Researcher: A lysine flanked by a glycine and a proline sits on a loop at this site on the target, the MIF-like protein mif-2 from Rhabditina. The binder is a nanobody, and numbering is sequential along each chain.

Target: MPMVRVATNLPNEKVPVDFEIRLTDLLARSMGKPRERIAVEIAAGARLVHGATHDPVTVISIKSIGAVSAEDNIRNTAAITEFCGKELGLPKDKVVITFHDLPPATVGFNGTTVAEANKK

Starting nanobody: QVQLVESGGGLVRTGGSLRLSCAASGSTSGIYNMKWYRQAPGLQREWIATIIDDDDTYYASSVEGRFTGSRENEETVYLYLNNLEPEDTAVYYCEVFDDDDYRYYWGQGTQVTVSS

The predicted pose of the binder on its target:
């Protein structure tokens, strides 16, 4: 259940229509997760600087129960960085990604935690 | 409640080929990708392939171009090992992460031995 937040100082008008759907499809392929299990948020127009400059940049947070091994993260960094270059015009050093492996006890879904749901 | 069984290992000469299979059973509805790892004697377990479907396969650089993965169905994947070298000698494991119970499952492994 990947949960992805894309923060960028690019204005909303410079983000392609359906960026979040296209990123969902990329991640479904590269993370090996069904589209239905992926949430993508884009926060365009953010007050965001990198290196104390207002140059275009994105900071991306990926939270997932699993699918964030070291090898997964290398592959997914390359794929997302290329995608952001193509879709947002950002150079590689302006795409910053963090990956967070979440314990099932820290994720709520369907009215309970994932850990509690798995106690059967 | 997923069980994984690897098979197809054996002894082959340098340059030979093998087909490994991984069969999942039990509650398999949450299985979307299947991974292959290997562990040579005295080394740490190494990721070698991720198989989502026939068009979405990913490989470690050490095996890319020589190994090919394929997926027969939701429960079964293959790994075709071609142009085998002595350094490919290892126990080969499959692994799944089940998206219904959020647990990792591993098979028992299958031994591949490549003689010179």

How do they meet?

Modeller: The structures and binding effects are all computed, not measured, and may be mistaken. That lysine is the target's K33. The nanobody's CDR3 meets it, along with R37, the strand residue I65 and the helix bearing V114 and N118. CDR1 touches target M31, P34 and D72, while CDR2 reaches R29, G32 and R75.

Researcher: What happens in the first round, with D101Q in CDR3?

Modeller: Predicted binding is essentially unchanged, so aspartate stays. Both residues hydrogen-bond to the target's N118 through their own backbone, which probably explains why the side chain and its charge matter little.

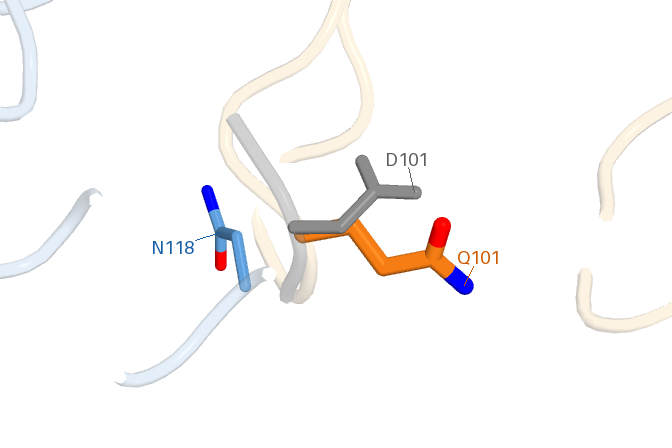
D101Q beside target N118, with the old side chain gray, the new one orange and target residues blue. Dashes in these pictures mark polar contacts in a single prediction; a bond that most other predictions lack is treated as absent in the text.

Researcher: And next door, Y102W?

Modeller: The modelled interaction gets weaker. Tyrosine packs against the target's I65 and V114, whereas the tryptophan design has no reliable placement. The larger double ring may fit poorly against this hydrophobic patch.

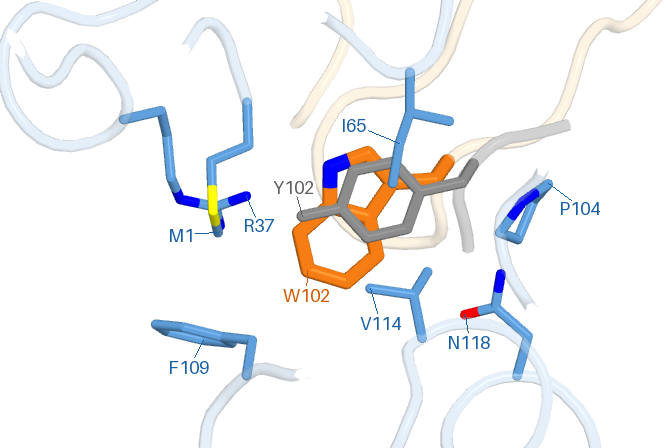
Y102W with target residues including R37, I65 and V114.

Researcher: How does I52D in CDR2 fare?

Modeller: It is a poorer predicted binder. Isoleucine rests on the target's G32, and with aspartate the binding arrangement becomes uncertain. A glycine offers little to compensate a charged group for the water it sheds, so a nonpolar side chain may suit this spot better.

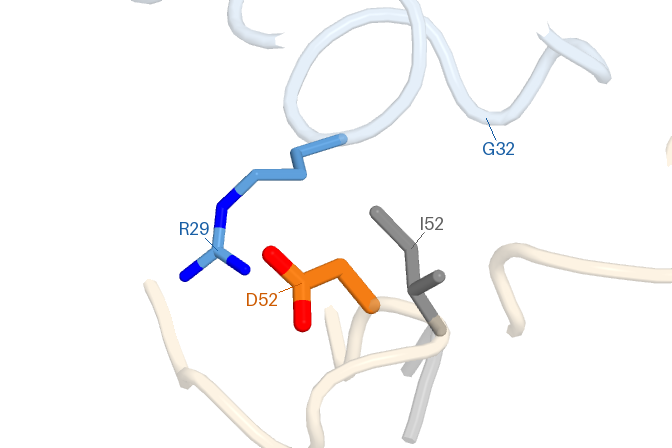
I52D near target R29 and G32.

Researcher: What about F97M in CDR3?

Modeller: Predicted affinity is about level, and phenylalanine is retained. Methionine covers the same target residues, I65 and G66, and the nanobody's I52 picks up packing on target S30. A flexible nonpolar chain can apparently stand in for the ring.

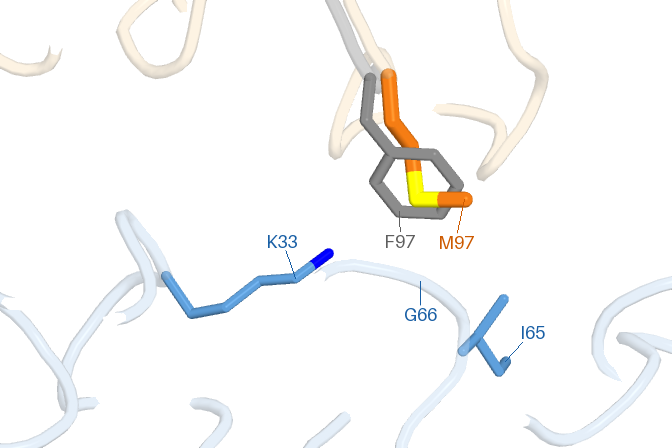
F97M with target K33, I65 and G66.

Researcher: K35R in CDR1?

Modeller: That is inferior by the score. Lysine forms a salt bridge with the target's D72, but the arginine design cannot be positioned with confidence. Both are positive, so the trouble may be arginine's broader, longer head.

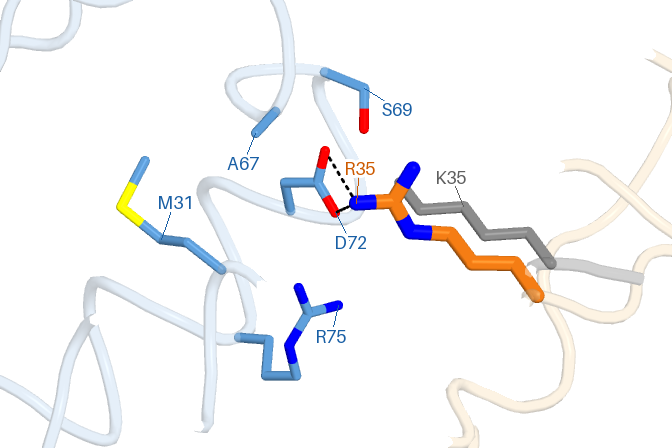
K35R with target residues including S69, D72 and R75.

Researcher: Back in CDR2, what does I52F do?

Modeller: Predicted binding is reduced. Isoleucine's contact with target G32 gives way to an uncertain arrangement. Phenylalanine is hydrophobic too, which suggests that size and shape also count here.

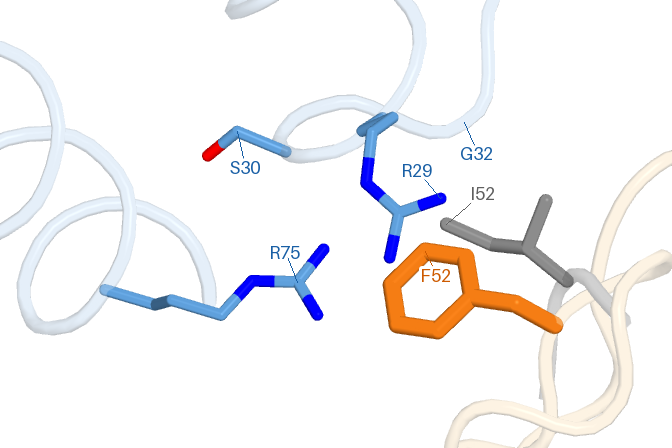
I52F near target R29, S30, G32 and R75.

Researcher: And Y104N in CDR3?

Modeller: Predicted affinity is lower. Tyrosine only grazes the target's G66 and A67, yet the asparagine design has no dependable fit. So light a contact hardly explains the loss, though the ring might help support its own loop.

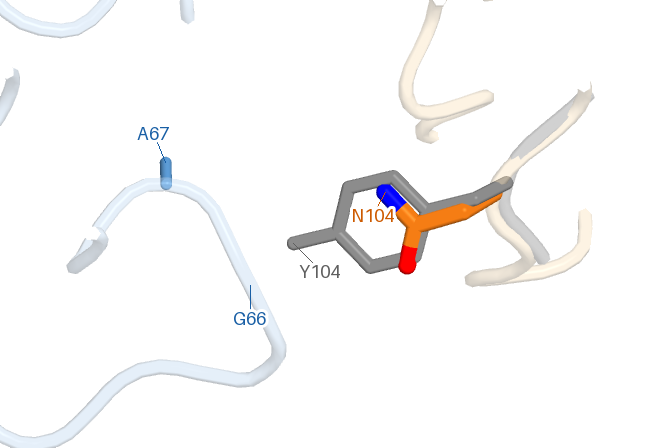
Y104N beside target G66 and A67.

Researcher: What comes of D53S in CDR2?

Modeller: The modelled interaction gets stronger, and this becomes the best design so far. Neither residue touches the target consistently, so the contacts do not explain the gain. Removing one charge from a run of aspartates might ease repulsion within the nanobody's loop.

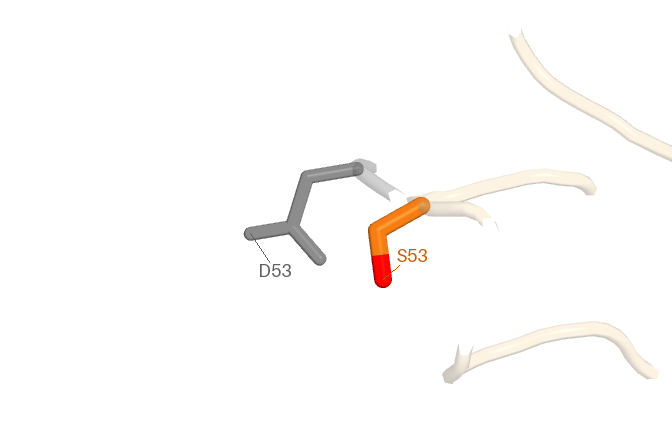
D53S, with no target residue close enough to be drawn.

Researcher: With S53 in place, how does D101Y compare?

Modeller: It is about even by the score and is not adopted. The backbone hydrogen bond to target N118 persists, and tyrosine adds packing and a hydrogen bond with K120, the target's last residue. Chain ends are often mobile, which may be why these extra contacts bring no clear benefit.

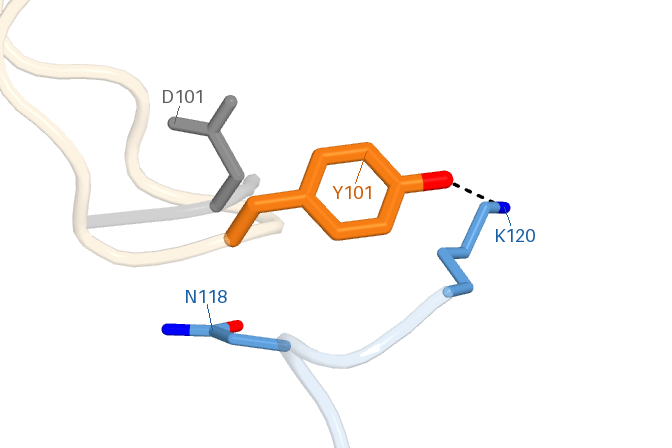
D101Y with target N118 and K120.

Researcher: What about Y102M?

Modeller: That makes a poorer predicted binder. In the best design so far, this tyrosine hydrogen-bonds to the target's R37 as well as packing on I65 and V114. With methionine, the model settles on no trustworthy arrangement. Taken with tryptophan, this suggests the spot suits a single ring with a polar tip.

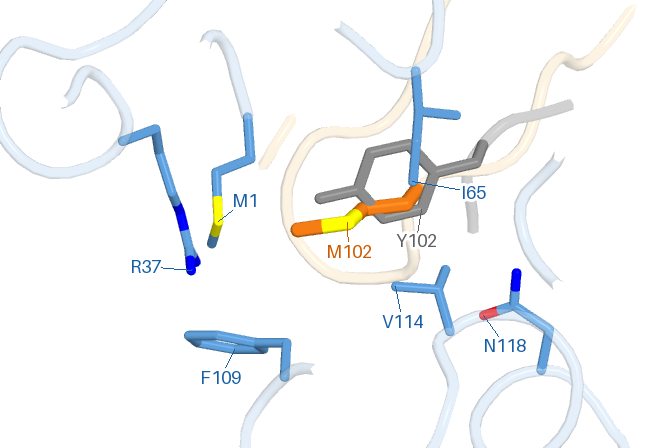
Y102M among target residues including R37, I65 and V114.

Researcher: And F97Y?

Modeller: Predicted affinity is much lower. Phenylalanine lies against target I65 and G66, and adding just a hydroxyl leaves the placement in doubt. Since methionine is tolerated, I infer a nonpolar space with no room or no partner for that hydroxyl.

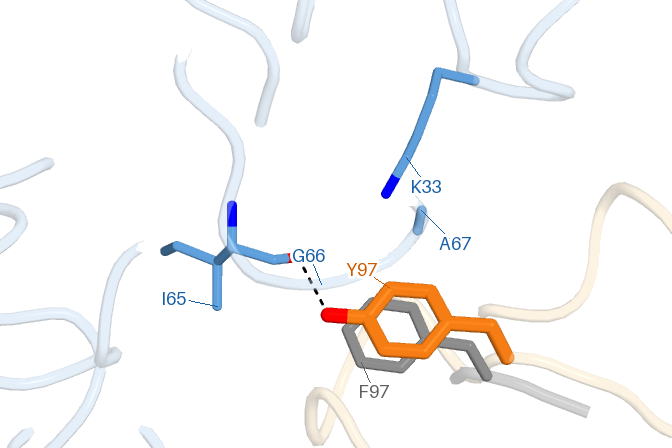
F97Y with target K33, I65, G66 and A67.

Researcher: How does I52T turn out?

Modeller: The modelled interaction weakens. In place of isoleucine's packing on target G32, threonine only brushes R29, and the nanobody's N33 loses its hydrogen bond to the backbone of target M31. Threonine branches like isoleucine but is smaller and more polar, so it probably fills the space less well.

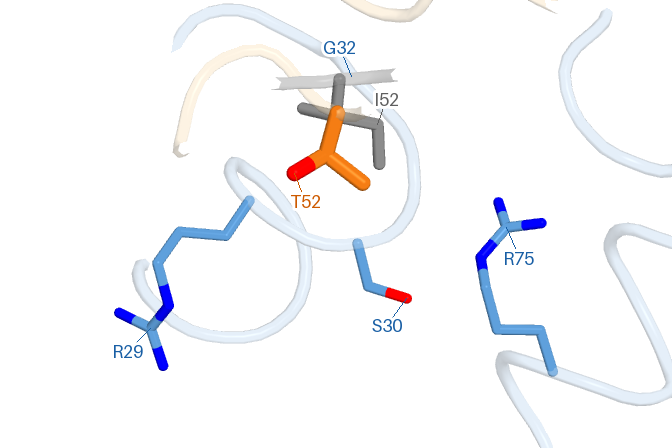
I52T near target R29, S30, G32 and R75.

Researcher: Further along CDR2, Y58S?

Modeller: It is far inferior by the score. Tyrosine packs against the target's R75, while the serine design finds no convincing position. An aromatic face can lie along an arginine and attract its positive charge, and little serine offers no such surface.

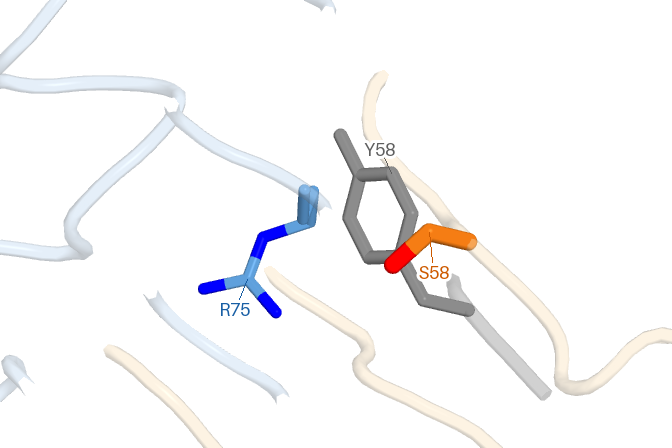
Y58S beside target R75.

Researcher: What does Y32F do in CDR1?

Modeller: Predicted binding is much the same, and tyrosine stays. Either ring packs on the target's P34, a common pairing for proline, so the hydroxyl seems dispensable. Elsewhere, the nanobody's Y102 loses its hydrogen bond to target R37 without a clear overall cost.

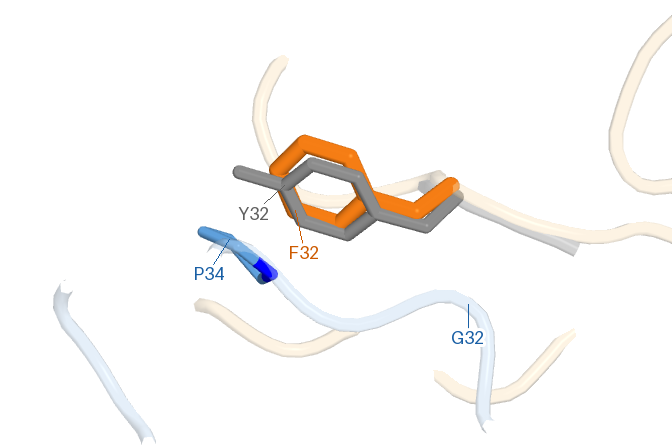
Y32F with target G32 and P34.

Researcher: And D99N in CDR3?

Modeller: Predicted affinity is much higher, and N99 joins S53 in the best design so far. Aspartate packs on the target's K33 and forms a salt bridge with it. Asparagine trades that bridge for a hydrogen bond, keeps the packing, and adds both packing on P34 and a hydrogen bond to the backbone of G32. The bond from its own backbone to target R37 remains.

The amide can donate a hydrogen bond, which a charged aspartate cannot, so it plausibly matches this loop's exposed backbone better. Meanwhile the nanobody's N33 switches its hydrogen bond from the backbone of target M31 to that of S30, and its D56 recovers the salt bridge to target R29 seen at the start.

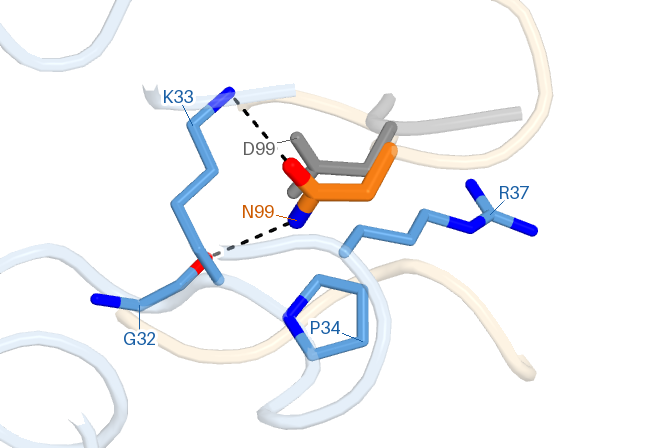
D99N with target G32, K33, P34 and R37.

Researcher: On that background, what about I52L?

Modeller: The modelled interaction gets far stronger, so L52 is carried forward too. By this stage isoleucine only skims the target's R29, S30 and R75. Leucine packs on R29, and the nanobody's D54 gains a salt bridge to that arginine. Leucine branches further from the backbone, which may let it meet the arginine's hydrocarbon stem. A medium-sized aliphatic shape would also account for the losses with aspartate, threonine and phenylalanine, although those come from earlier backgrounds.

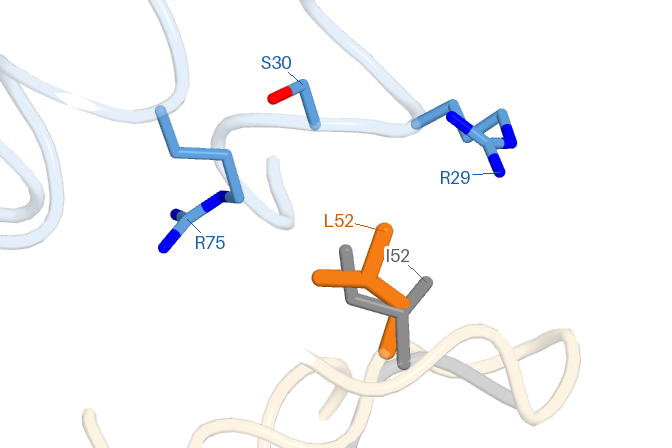
I52L with target R29, S30 and R75.

Researcher: How does Y58L fare in the next round?

Modeller: Predicted binding is sharply reduced. Leucine still packs on target R75, but two hydrogen bonds vanish, from the nanobody's K35 to target S69 and from its T50 to target E71. New packing by its N33 on target G32 and its F97 on target K33 does not make up the difference. With serine also losing heavily, tyrosine's ring may be what seats this side of the interface.

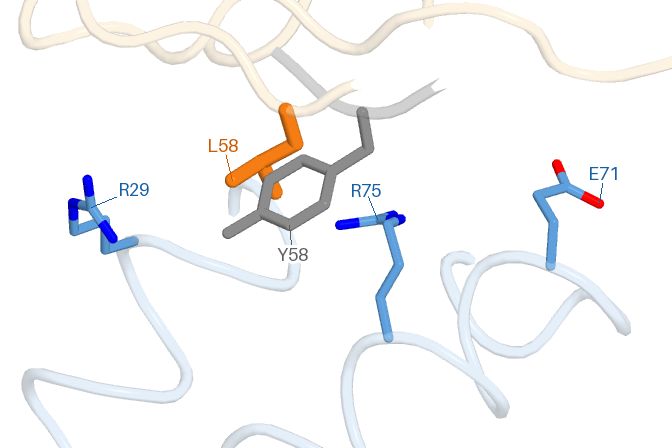
Y58L near target R29, E71 and R75.

Researcher: What happens with Y32D?

Modeller: Predicted affinity drops. Tyrosine now covers both G32 and P34 of the target, while aspartate reaches only G32. The nanobody's N99 also stops packing on target K33. A short, charged side chain seems a poor replacement for a ring against proline.

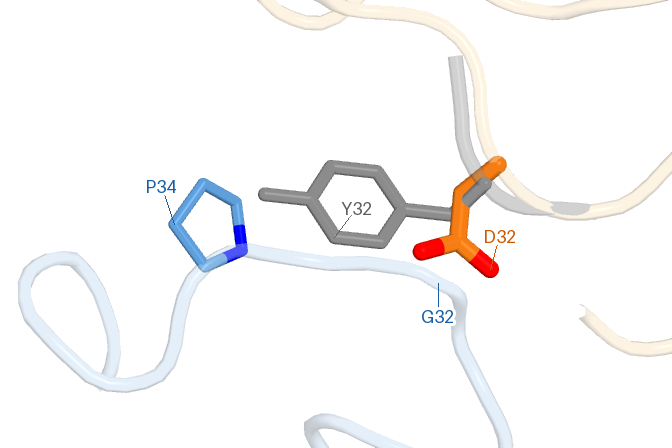
Y32D with target G32 and P34.

Researcher: And Y32W?

Modeller: It is a poorer predicted binder. Tryptophan keeps the packing on target G32 and P34 and adds K33, so lost contacts are not the explanation. Given that phenylalanine is tolerated and aspartate is not, a single six-membered ring may simply fit best.

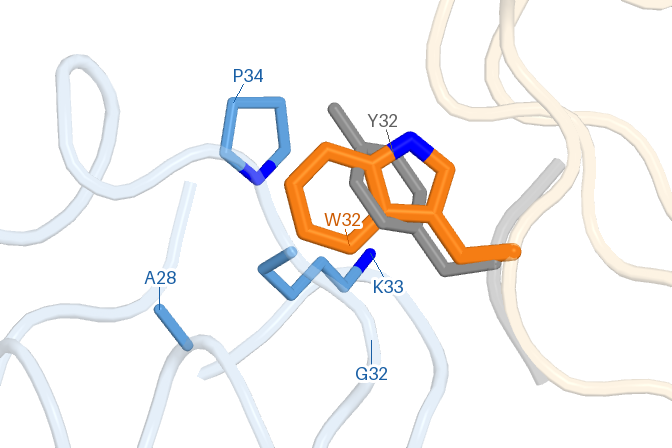
Y32W with target A28, G32, K33 and P34.

Researcher: Which design comes out best overall?

Modeller: The one carrying I52L+D53S+D99N. It is a far better predicted binder than the starting nanobody, and its interface is modelled with confidence.

Final nanobody: QVQLVESGGGLVRTGGSLRLSCAASGSTSGIYNMKWYRQAPGLQREWIATILSDDDTYYASSVEGRFTGSRENEETVYLYLNNLEPEDTAVYYCEVFDNDDYRYYWGQGTQVTVSS

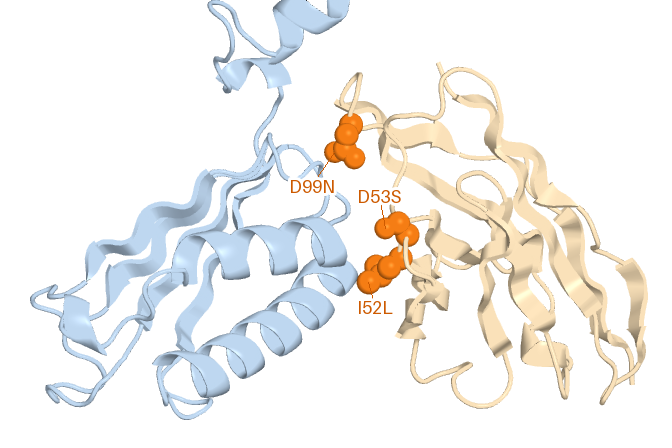
The whole final complex, with the target pale blue, the nanobody pale orange and the side chains that differ from the start as orange spheres.

Researcher: So what does this target want from a binder?

Modeller: At the target's loop from G32 to P34, the predictions favor a neutral amide at nanobody position 99 and a single aromatic ring at 32. Around target R29 they favor leucine at 52, with D54 and D56 supplying salt bridges and serine at 53 away from the contact surface.

They also favor keeping the nanobody's Y58 against target R75, and its K35 bonded to target S69, E71 and D72. The patch around target I65 suits a nonpolar phenylalanine or methionine at 97 and tyrosine at 102. Tyrosine is also preferred to asparagine at 104, beside target G66 and A67. Position 101, which holds target N118 through its backbone, accepts varied side chains.

The predictions argue against extra bulk at 32, 35, 52 and 102, aspartate at 32 or 52, threonine at 52, a hydroxyl on the ring at 97, and giving up the ring at 58 or 102. Here they favor a well-matched shape and hydrogen bonds to the target's backbone over simply adding contacts or opposite charges.